Review of a minibinder against a bacterial four helix bundle protein

The target was a four helix bundle protein from bacteria, with the sequence: MGNGEWAVGGDRPHERLDAWQQGTLLVKAIYGLSAGFPAEERFGLTQQMRRAAVSIPSNLAEGSARNGAREYAHFISVARGSLAELTTQIQIARMLGHLDDTTEILTLTDHVGRLLTGLHRKWSAQ

The starting binder had the sequence: SGPPTEEDIELAEILVIVMRINGLDTDSPEEIRRFIRSVMPSLGEEDLDDLVDLVAAAAERRR

Predicted complex (target, then binder):
């Protein structure tokens, strides 16, 4: 899966992928949402959610830098696990009263989830 | 450059969500453009103009 198949517009391959791009947008949303959490969560839920969010595009970038479809599919699978963790943490934040309306952020996680599922399916079939 | 794809429309909706969560003004074409440049720096000017319009339209639908 070399270099030439990824060359579009001058970006690195992982920066060109829709899933990676939406992953970085999800990170930006999570940092924005969690900035409003109580200071008591700084090293608790705030830190955990930010770590889970960052893991998504980070694993996509690492997987795309490796050689082989199976290896890329593995990193996509890790990213999907991080999204599941983050989705649970969003619901925990709502249950604790740190978030009132989760409709928009869960719309975003759903979009990323659908994209990761399609990507995983594509690269698992290689 | 043809009609927007389903992926383009979905990206525009995502951008509205992210902008609003971060307190950015989705009624300002200049602010939309600046945000898109910050997250998609390699986007060509014609594609950028098209995406700004899509984001503005998505912001209206989600009002």
């Amino acid at each position: 899966m070399g270099n030439g198949e990824w060359a579009v517009g001058g970006d690195r391959p992982h920066e060109r992928l829709d899933a990676w791009q939406q992953g970085t947008l999800l990170v930006k949303a999570i940092y924005g949402l969690s900035a409003g959490f109580p200071a008591e969560e700084r090293f608790g839920l705030t830190q955990q959610m930010r770590r889970a969010a960052v893991s998504i595009p980070s694993n996509l970038a690492e997987g795309s830098a490796r050689n082989g479809a199976r290896e890329y599919a593995h990193f996509i699978s890790v990213a999907r696990g991080s999204l599941a963790e983050l989705t649970t943490q969003i619901q925990i934040a709502r249950m604790l009263g740190h978030l009132d309306d989760t409709t928009e952020i869960l719309t975003l996680t759903d979009h990323v989830g659908r994209l990761l599922t399609g990507l995983h399916r594509k690269w698992s079939a290689q | 450059s043809g009609p927007p794809t389903e992926e383009d429309i979905e990206l525009a909706e995502i951008l509205v969500i992210v902008m609003r969560i971060n307190g950015l003004d989705t009624d300002s074409p200049e602010e939309i453009r600046r945000f898109i440049r910050s997250v998609m720096p390699s986007l060509g000017e014609e594609d950028l103009d098209d995406l700004v319009d899509l984001v503005a339209a998505a912001a209206e639908r989600r009002r």

All structures and binding outcomes here were computed, and none was checked by experiment.

The first design made the change E10->K in helix 1 of the binder, where the glutamate had rested against target H111. For this variant, the predicted binding affinity held steady. The lysine lay against the same histidine, which suggested that the contact depended more on a long, flexible side chain than on its charge. The starting binder remained the running best.

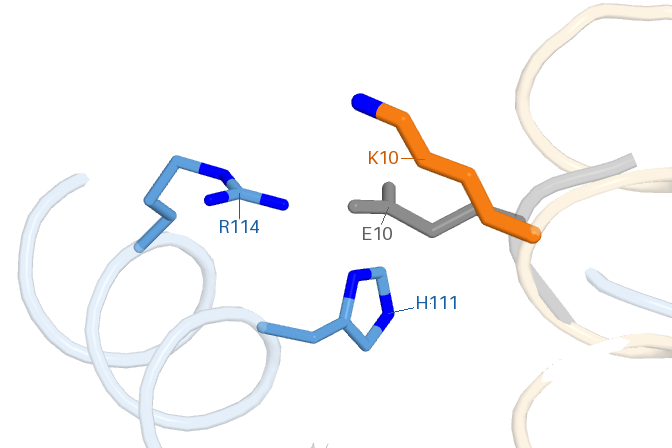
E10->K beside target H111 and R114, with the old side chain in gray, the new one in orange and target residues in blue. These views use one predicted model apiece and draw its polar contacts as dashes; the text follows the consensus of the predictions, so the two can differ.

The next design paired E10->F with R62->Q. Binder E10 had touched target H111, while R62, in binder helix 3, had formed a salt bridge with target E104. The predicted effect on binding was a large impairment, and neither change was kept. The binder could not be placed reliably on the target, so there were no new contacts to interpret. A rigid ring may have fitted poorly beside the histidine, but its effect could not be separated from the loss of the arginine.

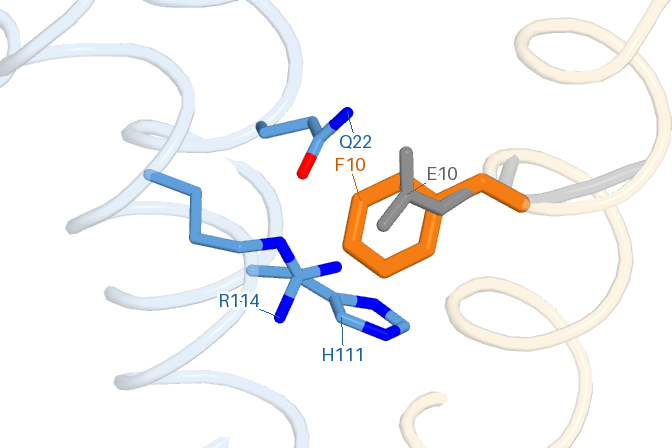
E10->F, overlaid on the earlier pose, with target Q22, H111 and R114.

I17->R altered a helix 1 isoleucine that had packed against target E104 and T107. It was predicted to hurt binding badly and was dropped. No dependable bound arrangement emerged. Although an arginine might seem a natural partner for the nearby glutamate, the site probably needed a compact, nonpolar side chain where the helices met.

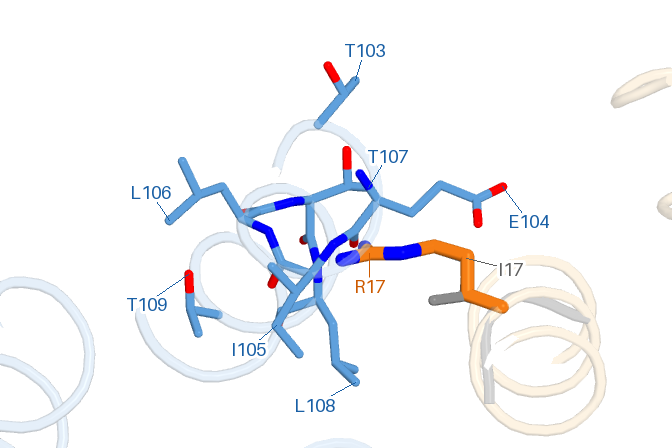
I17->R, overlaid on the earlier pose, with target residues T103 through T109.

N22->S and F35->A were tried together. Binder N22 had hydrogen bonded to the backbone of target K28, and F35, in binder helix 2, had leaned on the same lysine. The modeling suggested that the pair greatly loosened binding versus the running best, which stayed in place. The variant had no convincing position on the target. Shortening both side chains plausibly removed a polar anchor and the packing beside it, in unknown proportions.

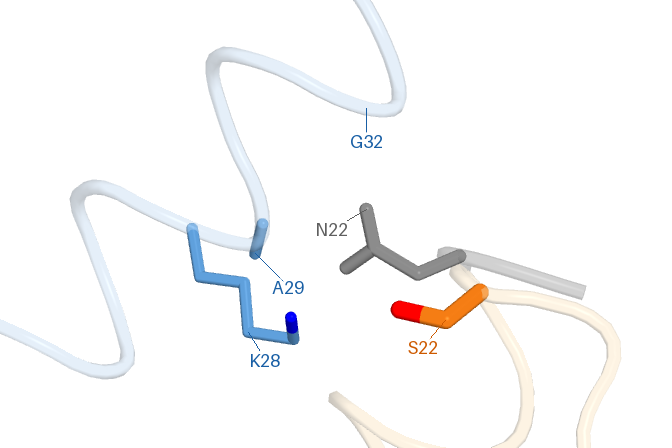
N22->S with target K28, A29 and G32.

I21->F enlarged a helix 1 residue that had nestled among target A29, G32, L33 and I105. The binder bearing it underperformed the running best in the prediction and was set aside. The ring touched target A29, L33, E104 and I105, and the binder moved: its I14 left target L25, its E7 reached target H14, and its L11 and M40 met target P13. The shallow patch apparently could not take a phenylalanine without displacing the helix.

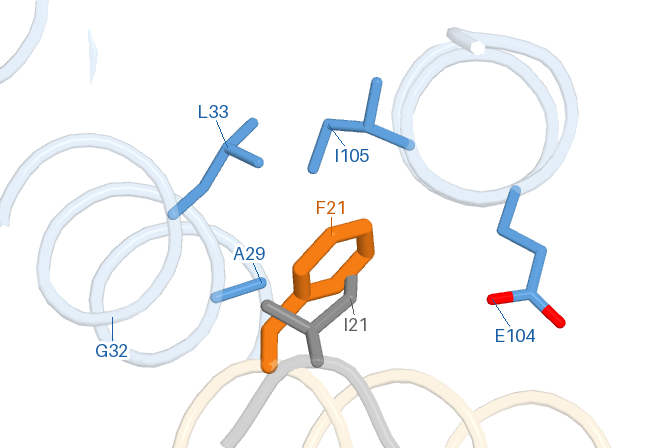
I21->F with target A29, G32, L33, E104 and I105.

Another design combined S38->E in helix 2 with S42->D in the following loop. Binder S38 had made no consistent contact, and S42 had only grazed target G9 and D11. For this variant, the predicted binding affinity improved. The new E38 formed a salt bridge with target K28, while binder D42 had no stable partner and binder I14 lost its contact with target L25. The added charge pair was the likeliest explanation, though neither change was tested alone. Both were carried forward.

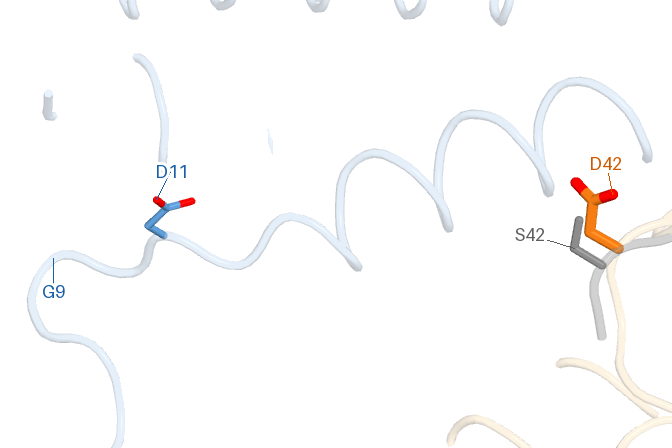
S42->D with target G9 and D11.

E10->D and I14->Q came next, both in helix 1. In the running best, binder E10 had packed against and hydrogen bonded to target H111 and formed a salt bridge with target R114, while binder I14 had touched target L108 and H111. The computed verdict was a probable impairment, and the pair was discarded. The shorter aspartate held no lasting contact. The glutamine kept the isoleucine's partners and added a hydrogen bond to target Q22, but binder I21 lost target I105. Reduced reach at position 10, a polar amide beside a leucine, or both could have been responsible.

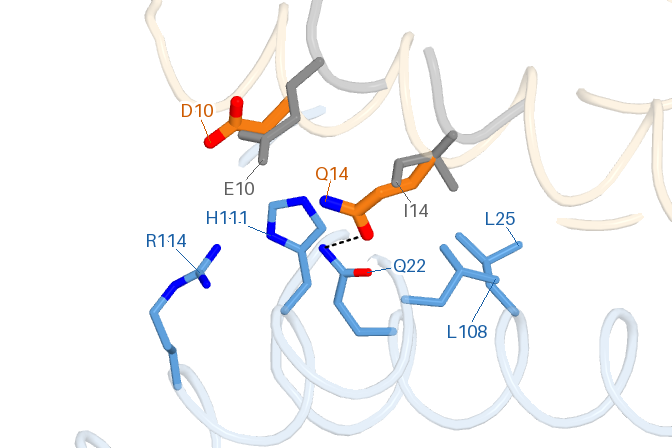
I14->Q and E10->D with target Q22, L25, L108, H111 and R114.

V39->T and R62->G replaced a helix 2 valine that had rested on target L25 and the arginine that had paired with target E104. Together they made little difference to predicted binding and were not adopted. The threonine touched target L25 and K28, with a backbone hydrogen bond to target Q21. The glycine made no contact and binder E38 lost its bridge to target K28, but binder R20 took over the pairing with target E104. That substitute bridge may have cushioned the loss of the arginine.

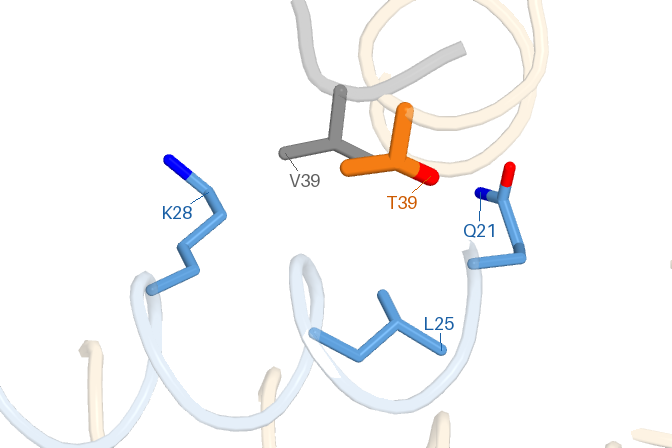
V39->T with target Q21, L25 and K28.

N22->S was then combined with R62->N, replacing the residues that had bonded to the backbone of target K28 and the side chain of target E104, respectively. The modeled complex suggested much looser binding than for the running best, so the design was rejected. The serine scarcely reached target K28, the new asparagine had no regular partner, and binder R20 again paired with target E104. Since losing binder R62 had been tolerated in the previous design, suspicion fell mainly on the serine, which seemed too short to preserve the hydrogen bond.

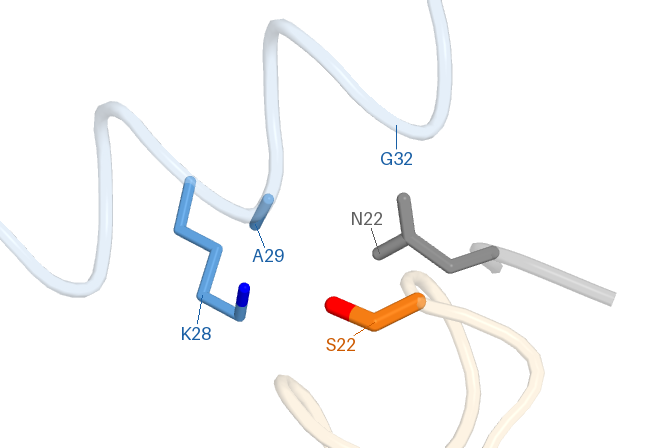
N22->S beside target K28, A29 and G32.

D8->E and I14->V both lay in helix 1. Binder D8 had not engaged the target, whereas binder I14 had packed against target L108 and H111. The binder bearing both changes outperformed the running best in predicted binding and replaced it. Its position shifted, and the valine touched target Q22 and L25 as well as L108 and H111, although binder I21 slipped off target I105. Binder E8 made no sustained contact. A slightly smaller nonpolar residue may have let the helix seat better, but the gain belonged to the pair.

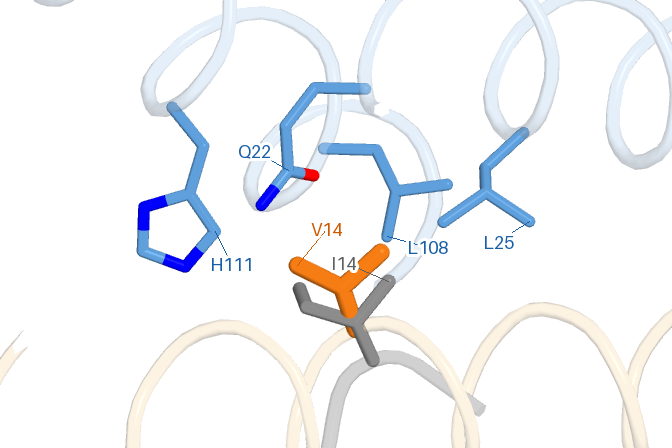
I14->V with target Q22, L25, L108 and H111.

T26->P changed a binder loop residue that had no regular contact with the target. For this variant, the computed affinity stayed about level, and the threonine was retained. The proline also stayed clear of the target, and a salt bridge between binder R20 and target E104 brought no evident benefit. The loop seemed to tolerate a stiffer backbone.

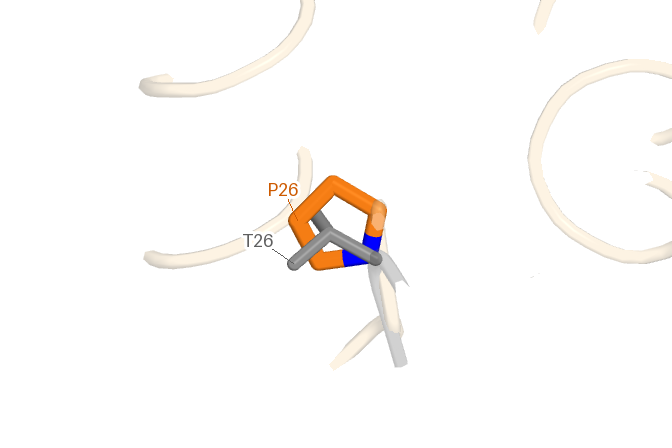
T26->P, with no target residue near enough to be drawn.

E7->T was tested with V18->F, both in helix 1. Binder E7 had only brushed target D18, while binder V18 had sat against target L25 and K28. The prediction for this pair was a severe impairment, and it went no further. No trustworthy complex was obtained. Crowding by the large ring in the middle of the binding face seemed a likelier cause than the loss of a marginal contact, although the changes were not separated.

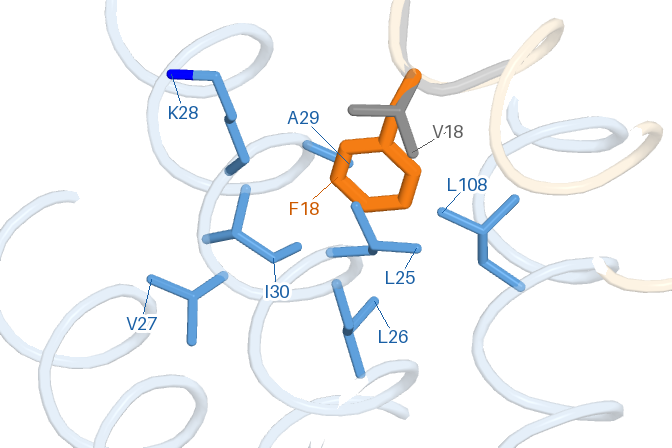
V18->F, overlaid on the earlier pose, with target L25 through I30 and L108.

E6->P in helix 1 and A56->L in helix 3 involved positions that had held no persistent contact with the target. They left predicted binding essentially unchanged and were not kept. Neither new side chain engaged the target, though binder I21 regained target I105. Both sites were probably too peripheral for these substitutions to matter.

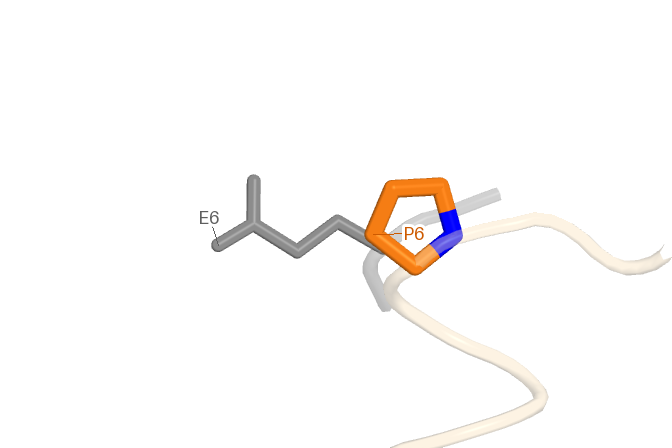
E6->P, with no target residue within drawing range.

V39->L was paired with R62->T. Binder V39 had packed against target L25 and K28 and made a backbone hydrogen bond to target Q21, and binder R62 had bridged to target E104. The modeled complex suggested that the pair loosened binding, so the running best stood. The leucine kept only target L25, and the threonine had no partner. The binder shifted, bringing its E7 and E8 against target H14 and its E8 into a salt bridge with target R12, while its V14 lost target L25 and its E38 lost target K28. The longer leucine may have pushed helix 2 out of place, with the missing arginine possibly contributing.

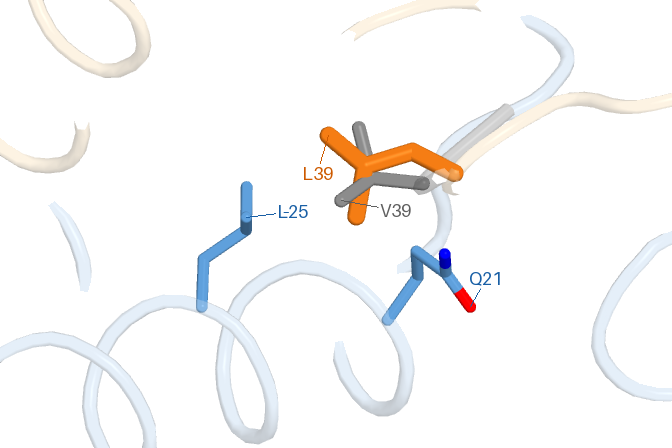
V39->L, with the old binder overlaid on the new pose, beside target Q21 and L25.

F35->Y and E38->D altered helix 2 residues that had both engaged target K28, the first by packing and the second by a salt bridge. The binder bearing them was predicted to underperform the running best and was passed over. The tyrosine still lay against the lysine, but the aspartate hardly reached it, and binder V18 lost contact with it. Negative charge without the length of glutamate appeared insufficient, though a cost from the tyrosine hydroxyl could not be excluded.

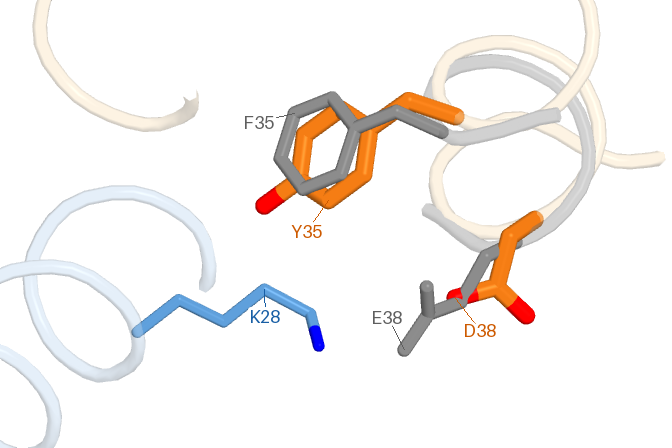
F35->Y and E38->D with target K28.

V14->P and I17->T were made together in helix 1. The valine had touched target Q22, L25, L108 and H111, and the isoleucine target E104, T107 and L108. For this variant, the predicted affinity declined sharply, and both changes were abandoned. In a shifted arrangement, the proline retained only target Q22 and L108, and the threonine only target E104. Binder R20 and I21 picked up target E104 and I105, respectively, without compensating. Proline probably disturbed the helix, and threonine offered less nonpolar surface; either could have been costly.

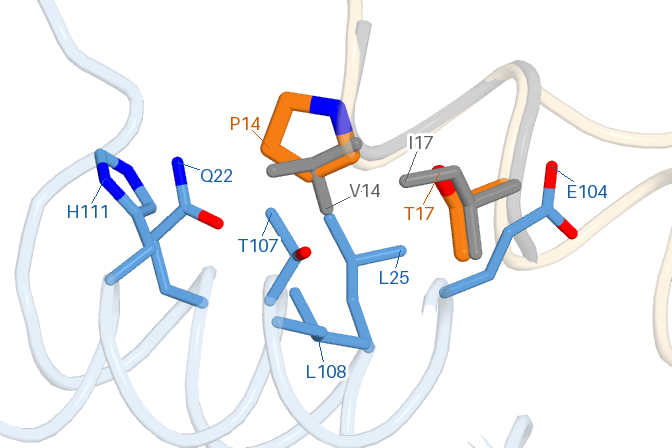
V14->P and I17->T with target Q22, L25, E104, T107, L108 and H111.

L43->F replaced a binder loop leucine that had made no consistent contact with the target. The computed result was a probable improvement, and this design became the running best. The phenylalanine had no stable target contact either, although binder I21 recovered its packing against target I105. That contact had also returned in designs that did not improve, so the contacts did not explain the gain. An indirect effect on the binder's own packing was possible.

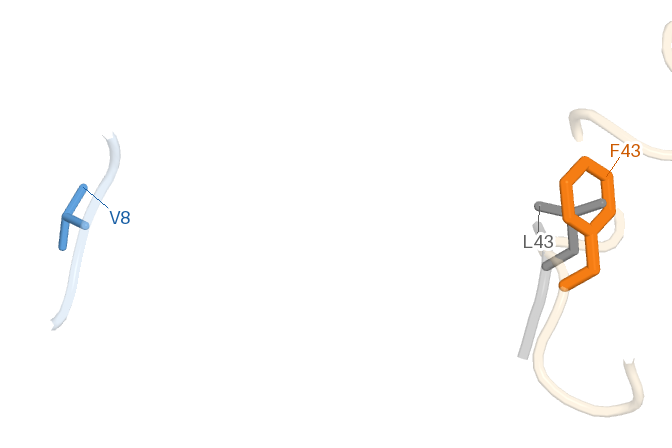
L43->F with target V8.

V14->I and F35->I restored the original residue at a position touching target Q22, L25, L108 and H111, and replaced the ring that had lain against target K28. The pair was predicted to hurt binding greatly and was not carried forward. Both isoleucines kept their predecessors' partners, while binder V18 lost target A29 and binder R20 paired with target E104. These modest differences did not account for so large a drop. Extra bulk at position 14 and the loss of a flat ring at position 35 were both plausible causes.

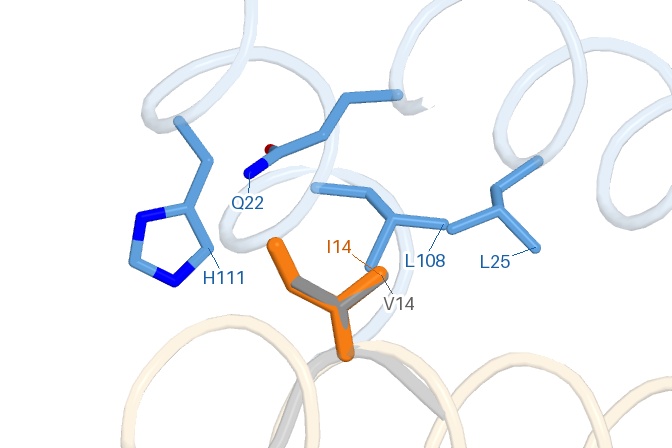
V14->I with target Q22, L25, L108 and H111.

The best design overall carried D8->E, I14->V, S38->E, S42->D and L43->F. It had a confidently modeled interface and was predicted to bind far better than the starting binder.

Its sequence was: SGPPTEEEIELAEVLVIVMRINGLDTDSPEEIRRFIREVMPDFGEEDLDDLVDLVAAAAERRR

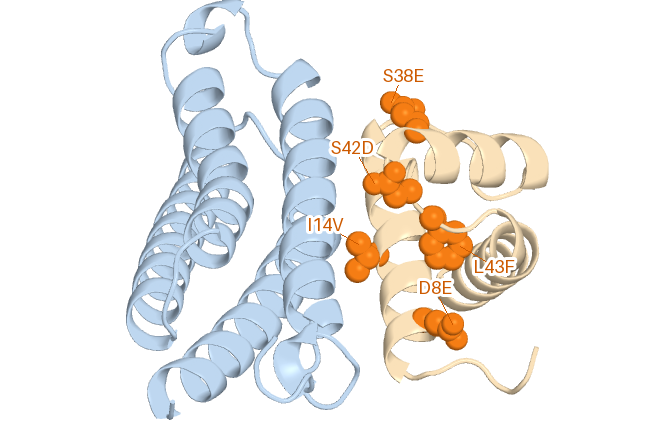
The whole final complex, with the target in pale blue, the binder in pale orange and side chains that differ from the start as orange spheres.

The predictions favored a compact nonpolar face on binder helix 1: V14 against target Q22, L25, L108 and H111; I17 against target E104, T107 and L108; V18 against target L25, K28 and A29; and I21 against target A29, G32, L33 and I105. They also favored surrounding target K28, with binder N22 bonding to its backbone, binder F35 lying against it and binder E38 pairing with its charge. Binder position 39 suited a small branched residue beside target L25, and binder position 10 accepted a long side chain of either charge. The bridge from binder R62 to target E104 appeared replaceable in one setting, and phenylalanine at binder position 43 helped for reasons that stayed unclear.

The predictions argued against arginine at binder position 17 and an aromatic ring at 21. Less certainly, because the changes came in pairs, they disfavored extra bulk at binder positions 14, 18 and 39, glutamine or proline at 14, threonine at 17, shorter side chains at 22 and 38, aspartate or phenylalanine at 10, and the tested replacements for F35. Overall, they favored side chains sized to keep helix 1 seated and to reach target K28.